Engineer: The target is a DUF3024 domain-containing protein from Paenibacillus: MDDFTKKRIQKIMDHYTENAVPEHVKSQMKISYKIRGNHVTLIEERQAFQSDKWVQLPVAQFRMDEKVWKVYWQDSKGKWYYIDDIDPNEDFETQLKIVDEGHNGMFWG
The starting design is a nanobody: EVQLVESGGGVVQPGGSLRLSCVASRIILHFNFPAWYRQTPGNQRDWLATISRSGLTFYADSVKGRFTVSRDNAKNTVYLQMNSLRPEDTALYYCRDDNHQYWGQGTLVTVSS

The two are predicted to dock like this:
Amino acid sequence: MDDFTKKRIQKIMDHYTENAVPEHVKSQMKISYKIRGNHVTLIEERQAFQSDKWVQLPVAQFRMDEKVWKVYWQDSKGKWYYIDDIDPNEDFETQLKIVDEGHNGMFWG
Amino acid sequence: EVQLVESGGGVVQPGGSLRLSCVASRIILHFNFPAWYRQTPGNQRDWLATISRSGLTFYADSVKGRFTVSRDNAKNTVYLQMNSLRPEDTALYYCRDDNHQYWGQGTLVTVSS
């Protein structure tokens, strides 16, 4: 994606991830993101059970195709699938909101 | 306007159990980080437990091992199972989604013989 679009996505995702987790949870859990090419990956990070080790759990991936954002879901084996009942949309924030709200329990575990 | 409605409070003997429920009225479409708090007269509300939307649970030391938070996403409901209740657990209990800034009336739990 172009630099202007990337900076806009970074601003949206910085705000989202900074506000996603309540204060009393932040020592054990955080929400982060990665941008690679046209892919934006939303990640839940948390401490492993009975460990000081942190693990990263991908939640959703937004893929820009031409000028629309498509939403992907990752199965338990780490494979990404396109979600066909979420329509592609030019508005990234619309897609982020669908994922944030859980989409019938598909995201966030 | 969003309302969270707590229920399930009552009077129990020490060592007893109660299960509290919290349901969003018609406006909250999801709980992100539902949490339980309690308040005794003259004191601030104390955080007790939180459950993430992925099912991770977090507890204050004072209730760890005795209280269990859970959720039923199909019912938009959060529960607090309270076991081994003590007189010190007597309080008004509130639920809250920490991304929202309002409190309900709470549900009263009284632990006395």
């Amino acid at each position: 994606m172009d630099d202007f679009t990337k900076k806009r996505i970074q601003k949206i995702m910085d705000h989202y991830t900074e506000n996603a987790v309540p204060e009393h949870v932040k020592s054990q859990m955080k929400i982060s993101y990665k941008i690679r090419g046209n892919h934006v990956t939303l990640i839940e990070e948390r401490q492993a059970f009975q460990s000081d080790k942190w693990v990263q759990l991908p939640v959703a991936q937004f893929r820009m195709d031409e000028k629309v954002w498509k939403v992907y879901w990752q199965d338990s084996k780490g494979k990404w699938y396109y979600i066909d009942d979420i329509d592609p949309n030019e508005d990234f924030e619309t897609q982020l909101k669908i994922v944030d709200e859980g989409h019938n329990g598909m995201f966030w575990g | 306007e969003v309302q969270l409605v707590e229920s399930g409070g009552g009077v129990v003997q020490p060592g007893g159990s109660l299960r509290l429920s919290c349901v969003a009225s018609r406006i909250i479409l999801h709980f992100n980080f539902p949490a339980w708090y309690r308040q005794t007269p003259g004191n601030q509300r104390d955080w007790l437990a939180t459950i993430s939307r992925s099912g991770l649970t977090f507890y204050a030391d004072s209730v760890k091992g005795r209280f269990t938070v859970s959720r039923d996403n199909a019912k938009n409901t959060v529960y607090l199972q309270m076991n081994s209740l003590r007189p010190e657990d007597t309080a008004l209990y509130y639920c809250r989604d920490d991304n929202h800034q309002y409190w309900g009336q709470g549900t009263l739990v009284t632990v006395s013989s």
How does it sit?

Analyst: The structures and outcomes here are all computed rather than measured. Numbering is sequential along each chain, not by an antibody scheme.

In CDR1, the binder's Phe33 rests on a nonpolar patch formed by target Val21, Pro22 and Met29. In CDR2, Arg53 pairs with target Asp100, Ser54 hydrogen-bonds to target Glu44, and both touch target Trp108. Binder Trp47, Thr50 and Asp98 hydrogen-bond to the target's helical His24. This design is our baseline until a variant outranks it.

Engineer: What comes of methionine in place of Phe33 and leucine in place of Phe58?

Analyst: Phe33 covers that nonpolar patch, and Phe58, in CDR2, lies against target Val25, Gln28 and Met29. The variant ranks worse. It has no reliable predicted placement, so there are no new contacts to read. A flat ring may matter at one or both sites, but this trial cannot separate them.

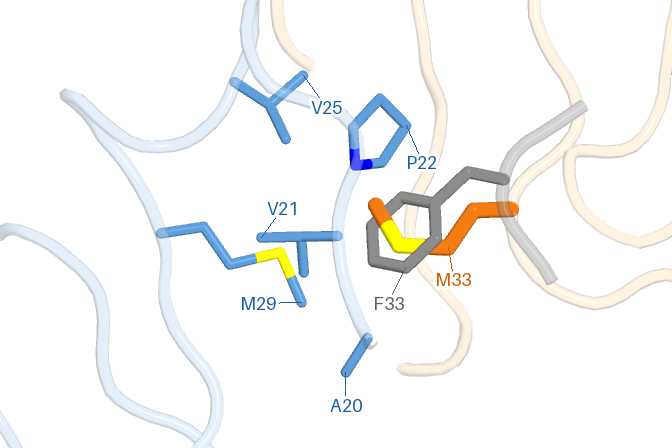
Methionine in place of Phe33, with the old side chain gray, the new one orange, and target residues including Val21, Pro22 and Met29 blue. Here and below, any dashes link polar atoms that lie close in one sampled model; some don't hold up in repeat predictions, and the text doesn't count them.

Engineer: And asparagine in place of both Arg53 and Leu56?

Analyst: Arg53 holds target Asp100 by its charge and its backbone, while nearby Leu56 leans on target Arg46. Computed binding goes down, and the binder's position becomes uncertain. Short, neutral amides probably cannot replace the salt bridge, the packing, or both.

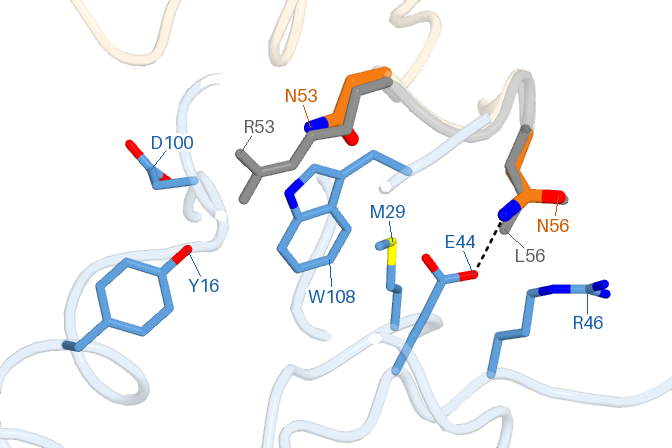
Asparagine in place of Arg53 and Leu56, with target Arg46, Asp100 and Trp108.

Engineer: What about serine in place of Asn32?

Analyst: This CDR1 asparagine only grazes target Asp100. The ranking is about the same, so the baseline stays. Serine finds no lasting partner. Binder His30 and Phe31 gain contacts while the hydrogen bonds to target His24 disappear, changes that may offset each other.

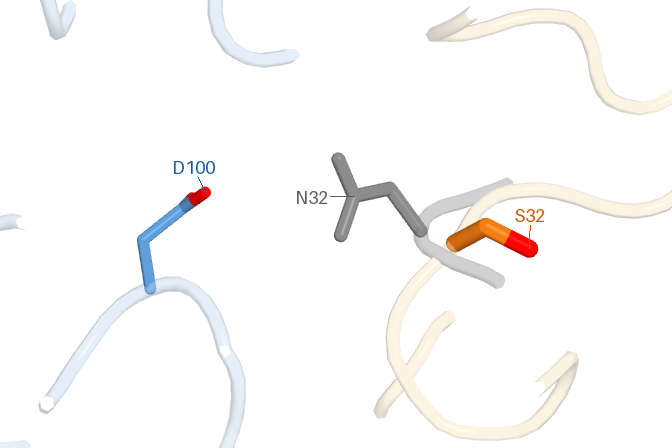
Serine in place of Asn32, with target Asp100.

Engineer: Arginine in place of His30?

Analyst: His30, also in CDR1, rests against target Glu101. Computed binding holds level, and the mutation is not kept. Arginine retains that contact and adds a salt bridge to target Asp100, but binder Asp98 loses its hydrogen bond to target His24. A new charge pair apparently need not bring a net gain.

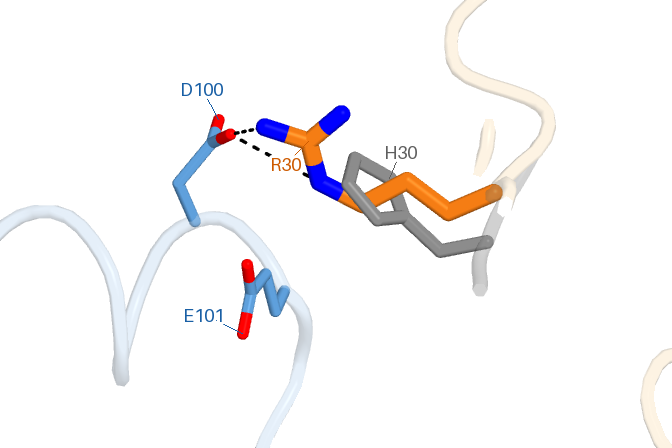
Arginine in place of His30, with target Asp100 and Glu101.

Engineer: How about histidine in place of Ser54 with glutamate in place of Leu56?

Analyst: Ser54 bonds to target Glu44 and, backbone to backbone, to target Trp108; Leu56 touches target Arg46. This is a poorer predicted binder, with no dependable arrangement. Histidine may fit badly in serine's space, or glutamate may sacrifice useful nonpolar packing.

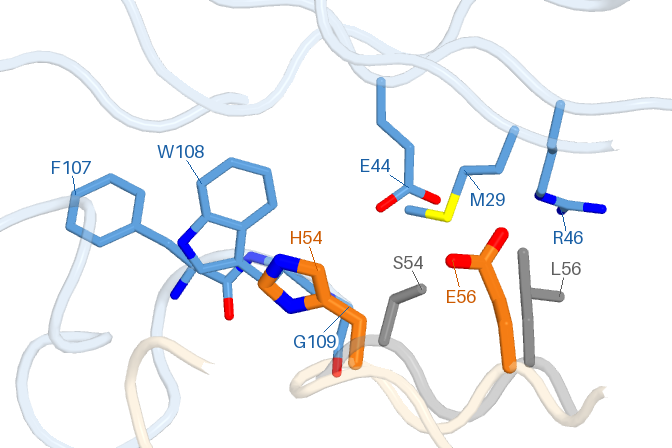
Histidine in place of Ser54 and glutamate in place of Leu56, overlaid on the earlier pose, with target Glu44, Arg46 and Trp108.

Engineer: Tyrosine in place of Ser54, plus threonine in place of Asn99?

Analyst: Ser54 has those same bonds, and Asn99, in CDR3, brushes target Asn19 and Ala20. The pair is predicted to destabilize the complex. No clear pose emerges. A ring at position 54 may crowd this arrangement, although neither ring is tested alone.

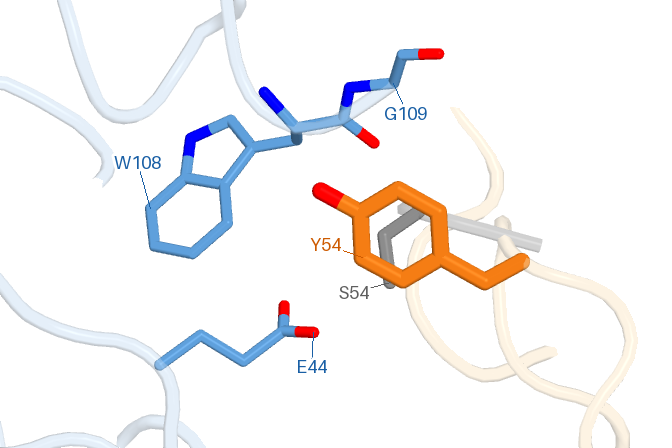
Tyrosine in place of Ser54, with target Glu44, Trp108 and Gly109.

Engineer: What happens with arginine in place of Ser52 and tyrosine in place of Phe58?

Analyst: Both CDR2 residues touch target Met29, with Phe58 also on target Val25 and Gln28. The ranking hardly moves, leaving the baseline as it is. Arg52 adds a salt bridge to target Glu44, but Tyr58 leaves target Met29, and hydrogen bonds to target His24 and the Asp100 backbone are lost. Gains and losses plausibly cancel.

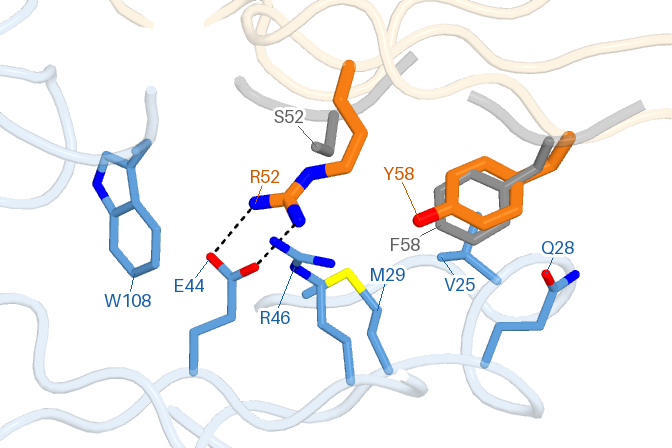
Arginine in place of Ser52 and tyrosine in place of Phe58, with target Val25, Gln28, Met29 and Glu44.

Engineer: And leucine in place of Arg53?

Analyst: The arginine bonds to target Asp100 and lies against target Trp108. Computed binding goes down. The variant cannot be placed with confidence, but this single mutation shows that position 53 matters. Leucine probably lacks the reach or polar group needed there.

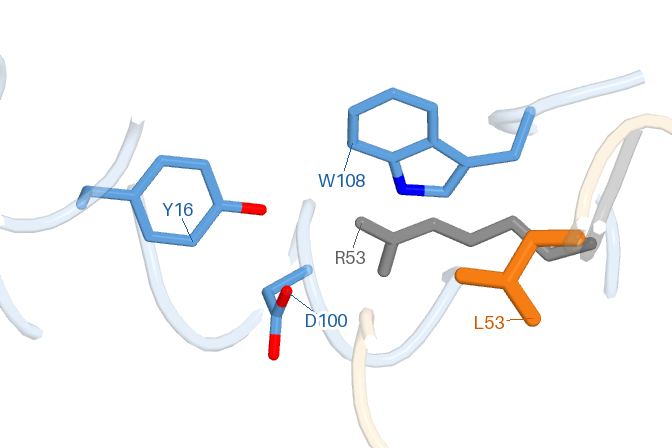
Leucine in place of Arg53, with target Tyr16, Asp100 and Trp108.

Engineer: Lysine in place of Asn32?

Analyst: Asn32 makes only that glancing contact with target Asp100. The variant ranks better and becomes the baseline. Lys32 forms a salt bridge with that aspartate, though binder Asp98 loses its hydrogen bond to target His24. Since serine makes no real difference here, lysine's length and positive charge are the likely cause.

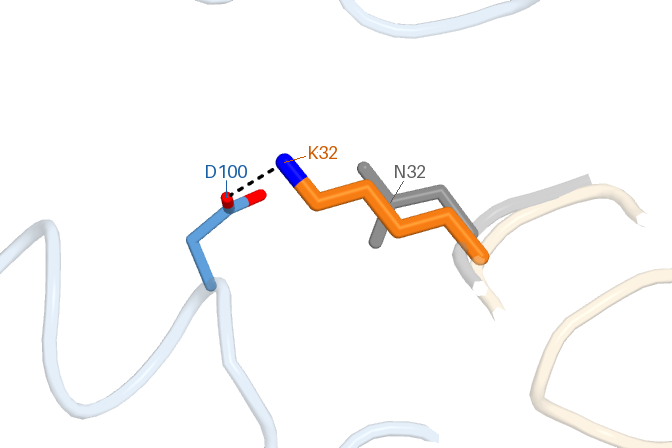
Lysine in place of Asn32, with target Asp100.

Engineer: What about tyrosine in place of Arg53 with leucine in place of Asn99?

Analyst: Arg53 still engages target Asp100 and Trp108, while Asn99 has no consistent partner. Computed binding goes up, and both mutations carry forward.

The binder shifts. Tyr53 lies against target Met29, Glu44 and Trp108 and hydrogen-bonds to the glutamate, while Leu99 covers target Ala20, Val21 and Pro22. Binder His30 now engages target Trp108, Lys32 bonds to the backbone of target Asp100, and Thr50 leaves target Val25. Lys32 may free position 53 from holding the aspartate, and leucine suits a nonpolar loop, but neither mutation can take sole credit.

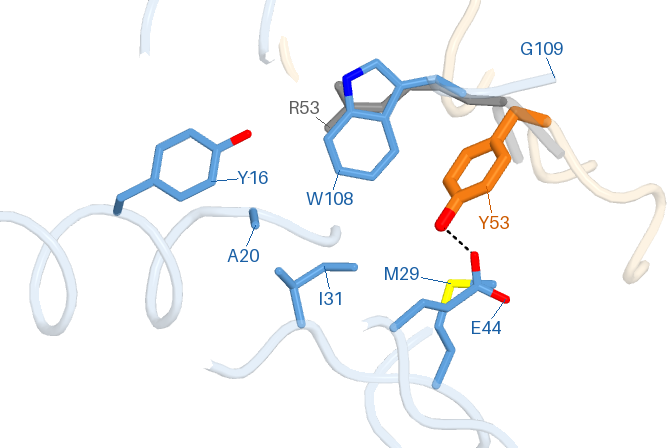
Tyrosine in place of Arg53, with target Met29, Glu44 and Trp108.

Engineer: Methionine in place of Tyr53, with tyrosine in place of Leu56?

Analyst: Tyr53 spans target Met29, Glu44 and Trp108, and Leu56 remains on target Arg46. The result is a poorer predicted binder. Met53 keeps only target Trp108, which binder His30 and Lys32 let go. Tyr56 retains target Arg46 and bonds to the backbone of target Gln47, and binder Ser54 regains its original hydrogen bonds. Losing the ring and hydroxyl at 53 may outweigh those gains.

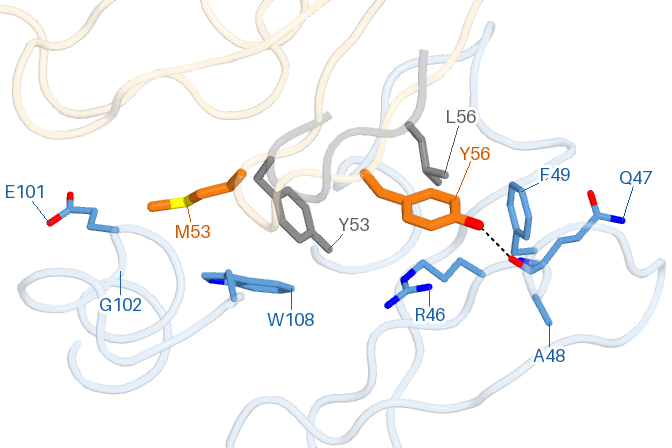
Methionine in place of Tyr53 and tyrosine in place of Leu56, with target Arg46, Gln47 and Trp108.

Engineer: How does isoleucine in place of Phe58 fare?

Analyst: Phe58 now touches target Val25 and Gln28. Computed binding is essentially unchanged, so phenylalanine stays. Isoleucine reaches the same partners, and binder Leu56 picks up target Gln28. This site seems not to require a ring.

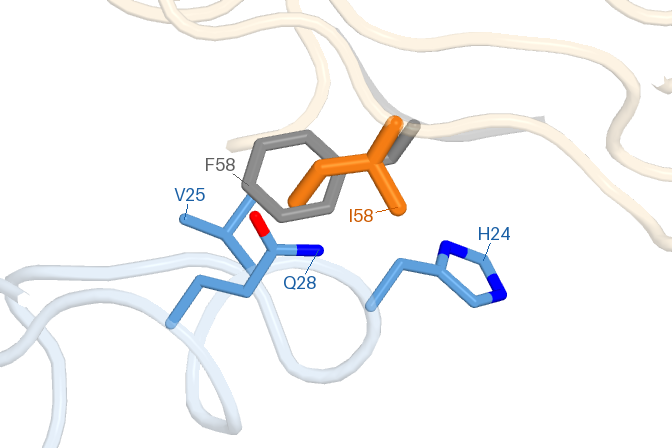
Isoleucine in place of Phe58, with target His24, Val25 and Gln28.

Engineer: And isoleucine in place of Phe31 with tyrosine in place of Phe58?

Analyst: Phe31, in CDR1, has no regular contact with the target; Phe58 sits on target Val25 and Gln28. The pair is predicted to stabilize the complex and joins the baseline. Ile31 also lacks a partner, Tyr58 keeps the same ones, and binder Thr50 returns to target Val25. The loops may settle differently, but the contacts do not reveal which mutation helps.

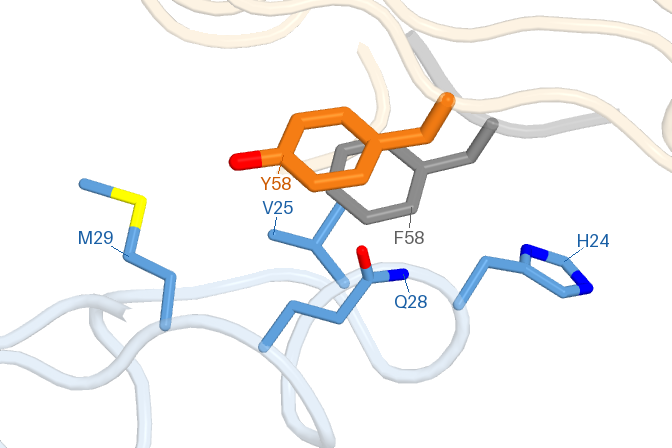
Tyrosine in place of Phe58, with target His24, Val25, Gln28 and Met29.

Engineer: Leucine in place of Pro34, plus asparagine in place of Ser52?

Analyst: Neither Pro34, in CDR1, nor Ser52 consistently touches the target in this baseline. The variant is a better predicted binder, and both mutations are kept. Leu34 stays off the interface and Asn52 only skims target Met29, so contacts do not explain the gain. An effect on loop shape is possible.

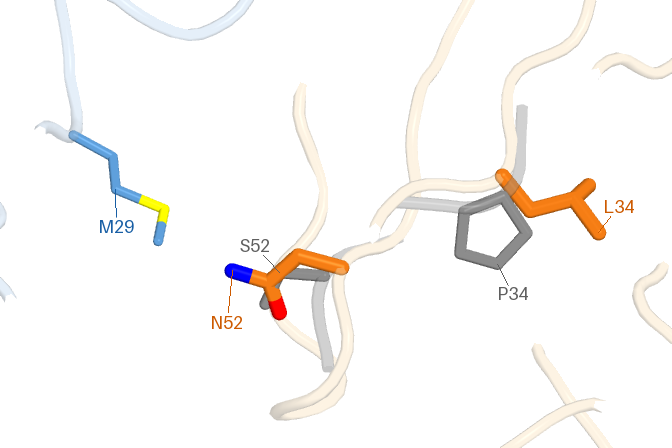
Leucine in place of Pro34 and asparagine in place of Ser52, with target Met29.

Engineer: What about arginine in place of Ser54 and isoleucine in place of Leu56?

Analyst: Ser54 now just brushes target Glu44, and Leu56 rests on target Arg46. The variant ranks about level and is not adopted. Ile56 preserves the packing. Arg54 forms a salt bridge with target Glu44 but also approaches the positive target Arg46, so repulsion may offset attraction.

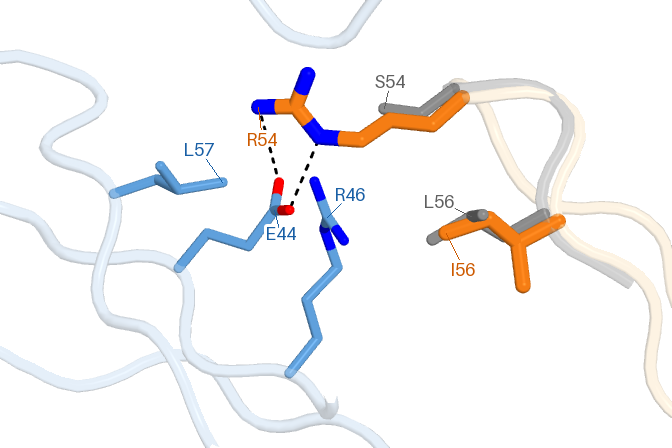
Arginine in place of Ser54 and isoleucine in place of Leu56, with target Glu44, Arg46 and Leu57.

Engineer: And arginine in place of Ser54 alone?

Analyst: Ser54 starts from the same light touch on target Glu44. Again computed binding holds steady, and the baseline stands. The same salt bridge and like-charge approach appear, suggesting that isoleucine hides no benefit in the paired trial.

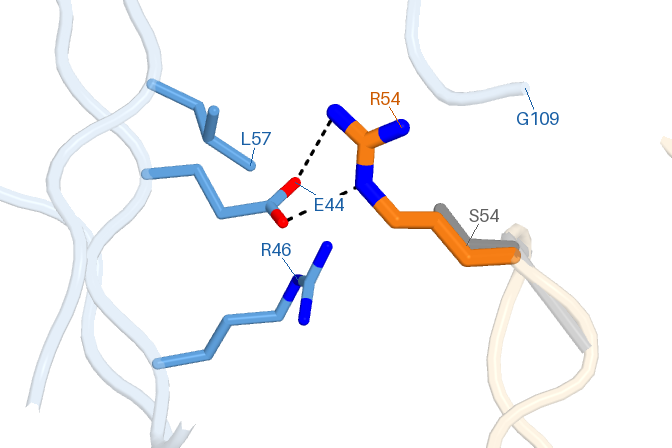
Arginine in place of Ser54, with target Glu44, Arg46, Leu57 and Gly109.

Engineer: Which design ranks best overall?

Analyst: The one carrying Ile31, Lys32, Leu34, Asn52, Tyr53, Tyr58 and Leu99. It ranks far better than the start, and its interface is confidently predicted.
Its sequence is: EVQLVESGGGVVQPGGSLRLSCVASRIILHIKFLAWYRQTPGNQRDWLATINYSGLTYYADSVKGRFTVSRDNAKNTVYLQMNSLRPEDTALYYCRDDLHQYWGQGTLVTVSS

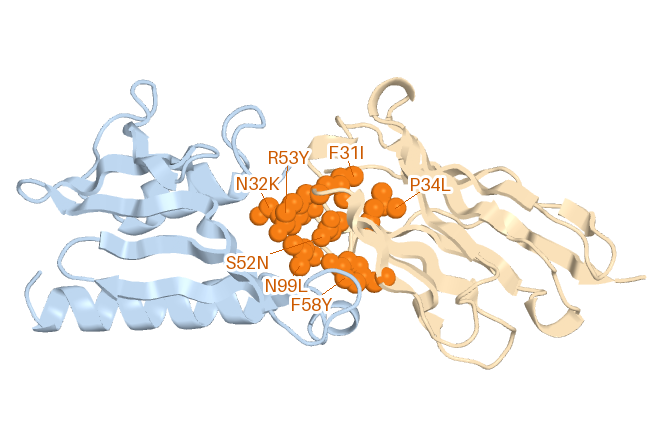
The final complex, with the target pale blue, the binder pale orange, and side chains that differ from the start as orange spheres.

Engineer: So what does this target want from a binder?

Analyst: The predictions favor a long, positive side chain at binder position 32 to meet target Asp100, the only gain traced to a single mutation. Alongside it, they favor the combination of Tyr53, whose ring and hydroxyl suit target Met29, Trp108 and Glu44, and Leu99 on the nonpolar target loop from Ala20 to Pro22.

Binder Phe33 covers target Val21, Pro22, Val25 and Met29, flanked by binder Trp47, Thr50 and Asp98. Position 56 accepts leucine or isoleucine against target Arg46, and position 58 takes a ring or isoleucine against target Val25 and Gln28. Binder Ile31, Leu34 and Asn52 belong to favored pairs despite making little or no contact.

The predictions argue against leucine at 53 and, less directly because the mutations come in pairs, against asparagine or methionine there, methionine at 33, rings at 54, and asparagine, glutamate or tyrosine at 56. Adding salt bridges for their own sake is not favored: arginine at 30, 52 or 54 forms one without raising computed binding.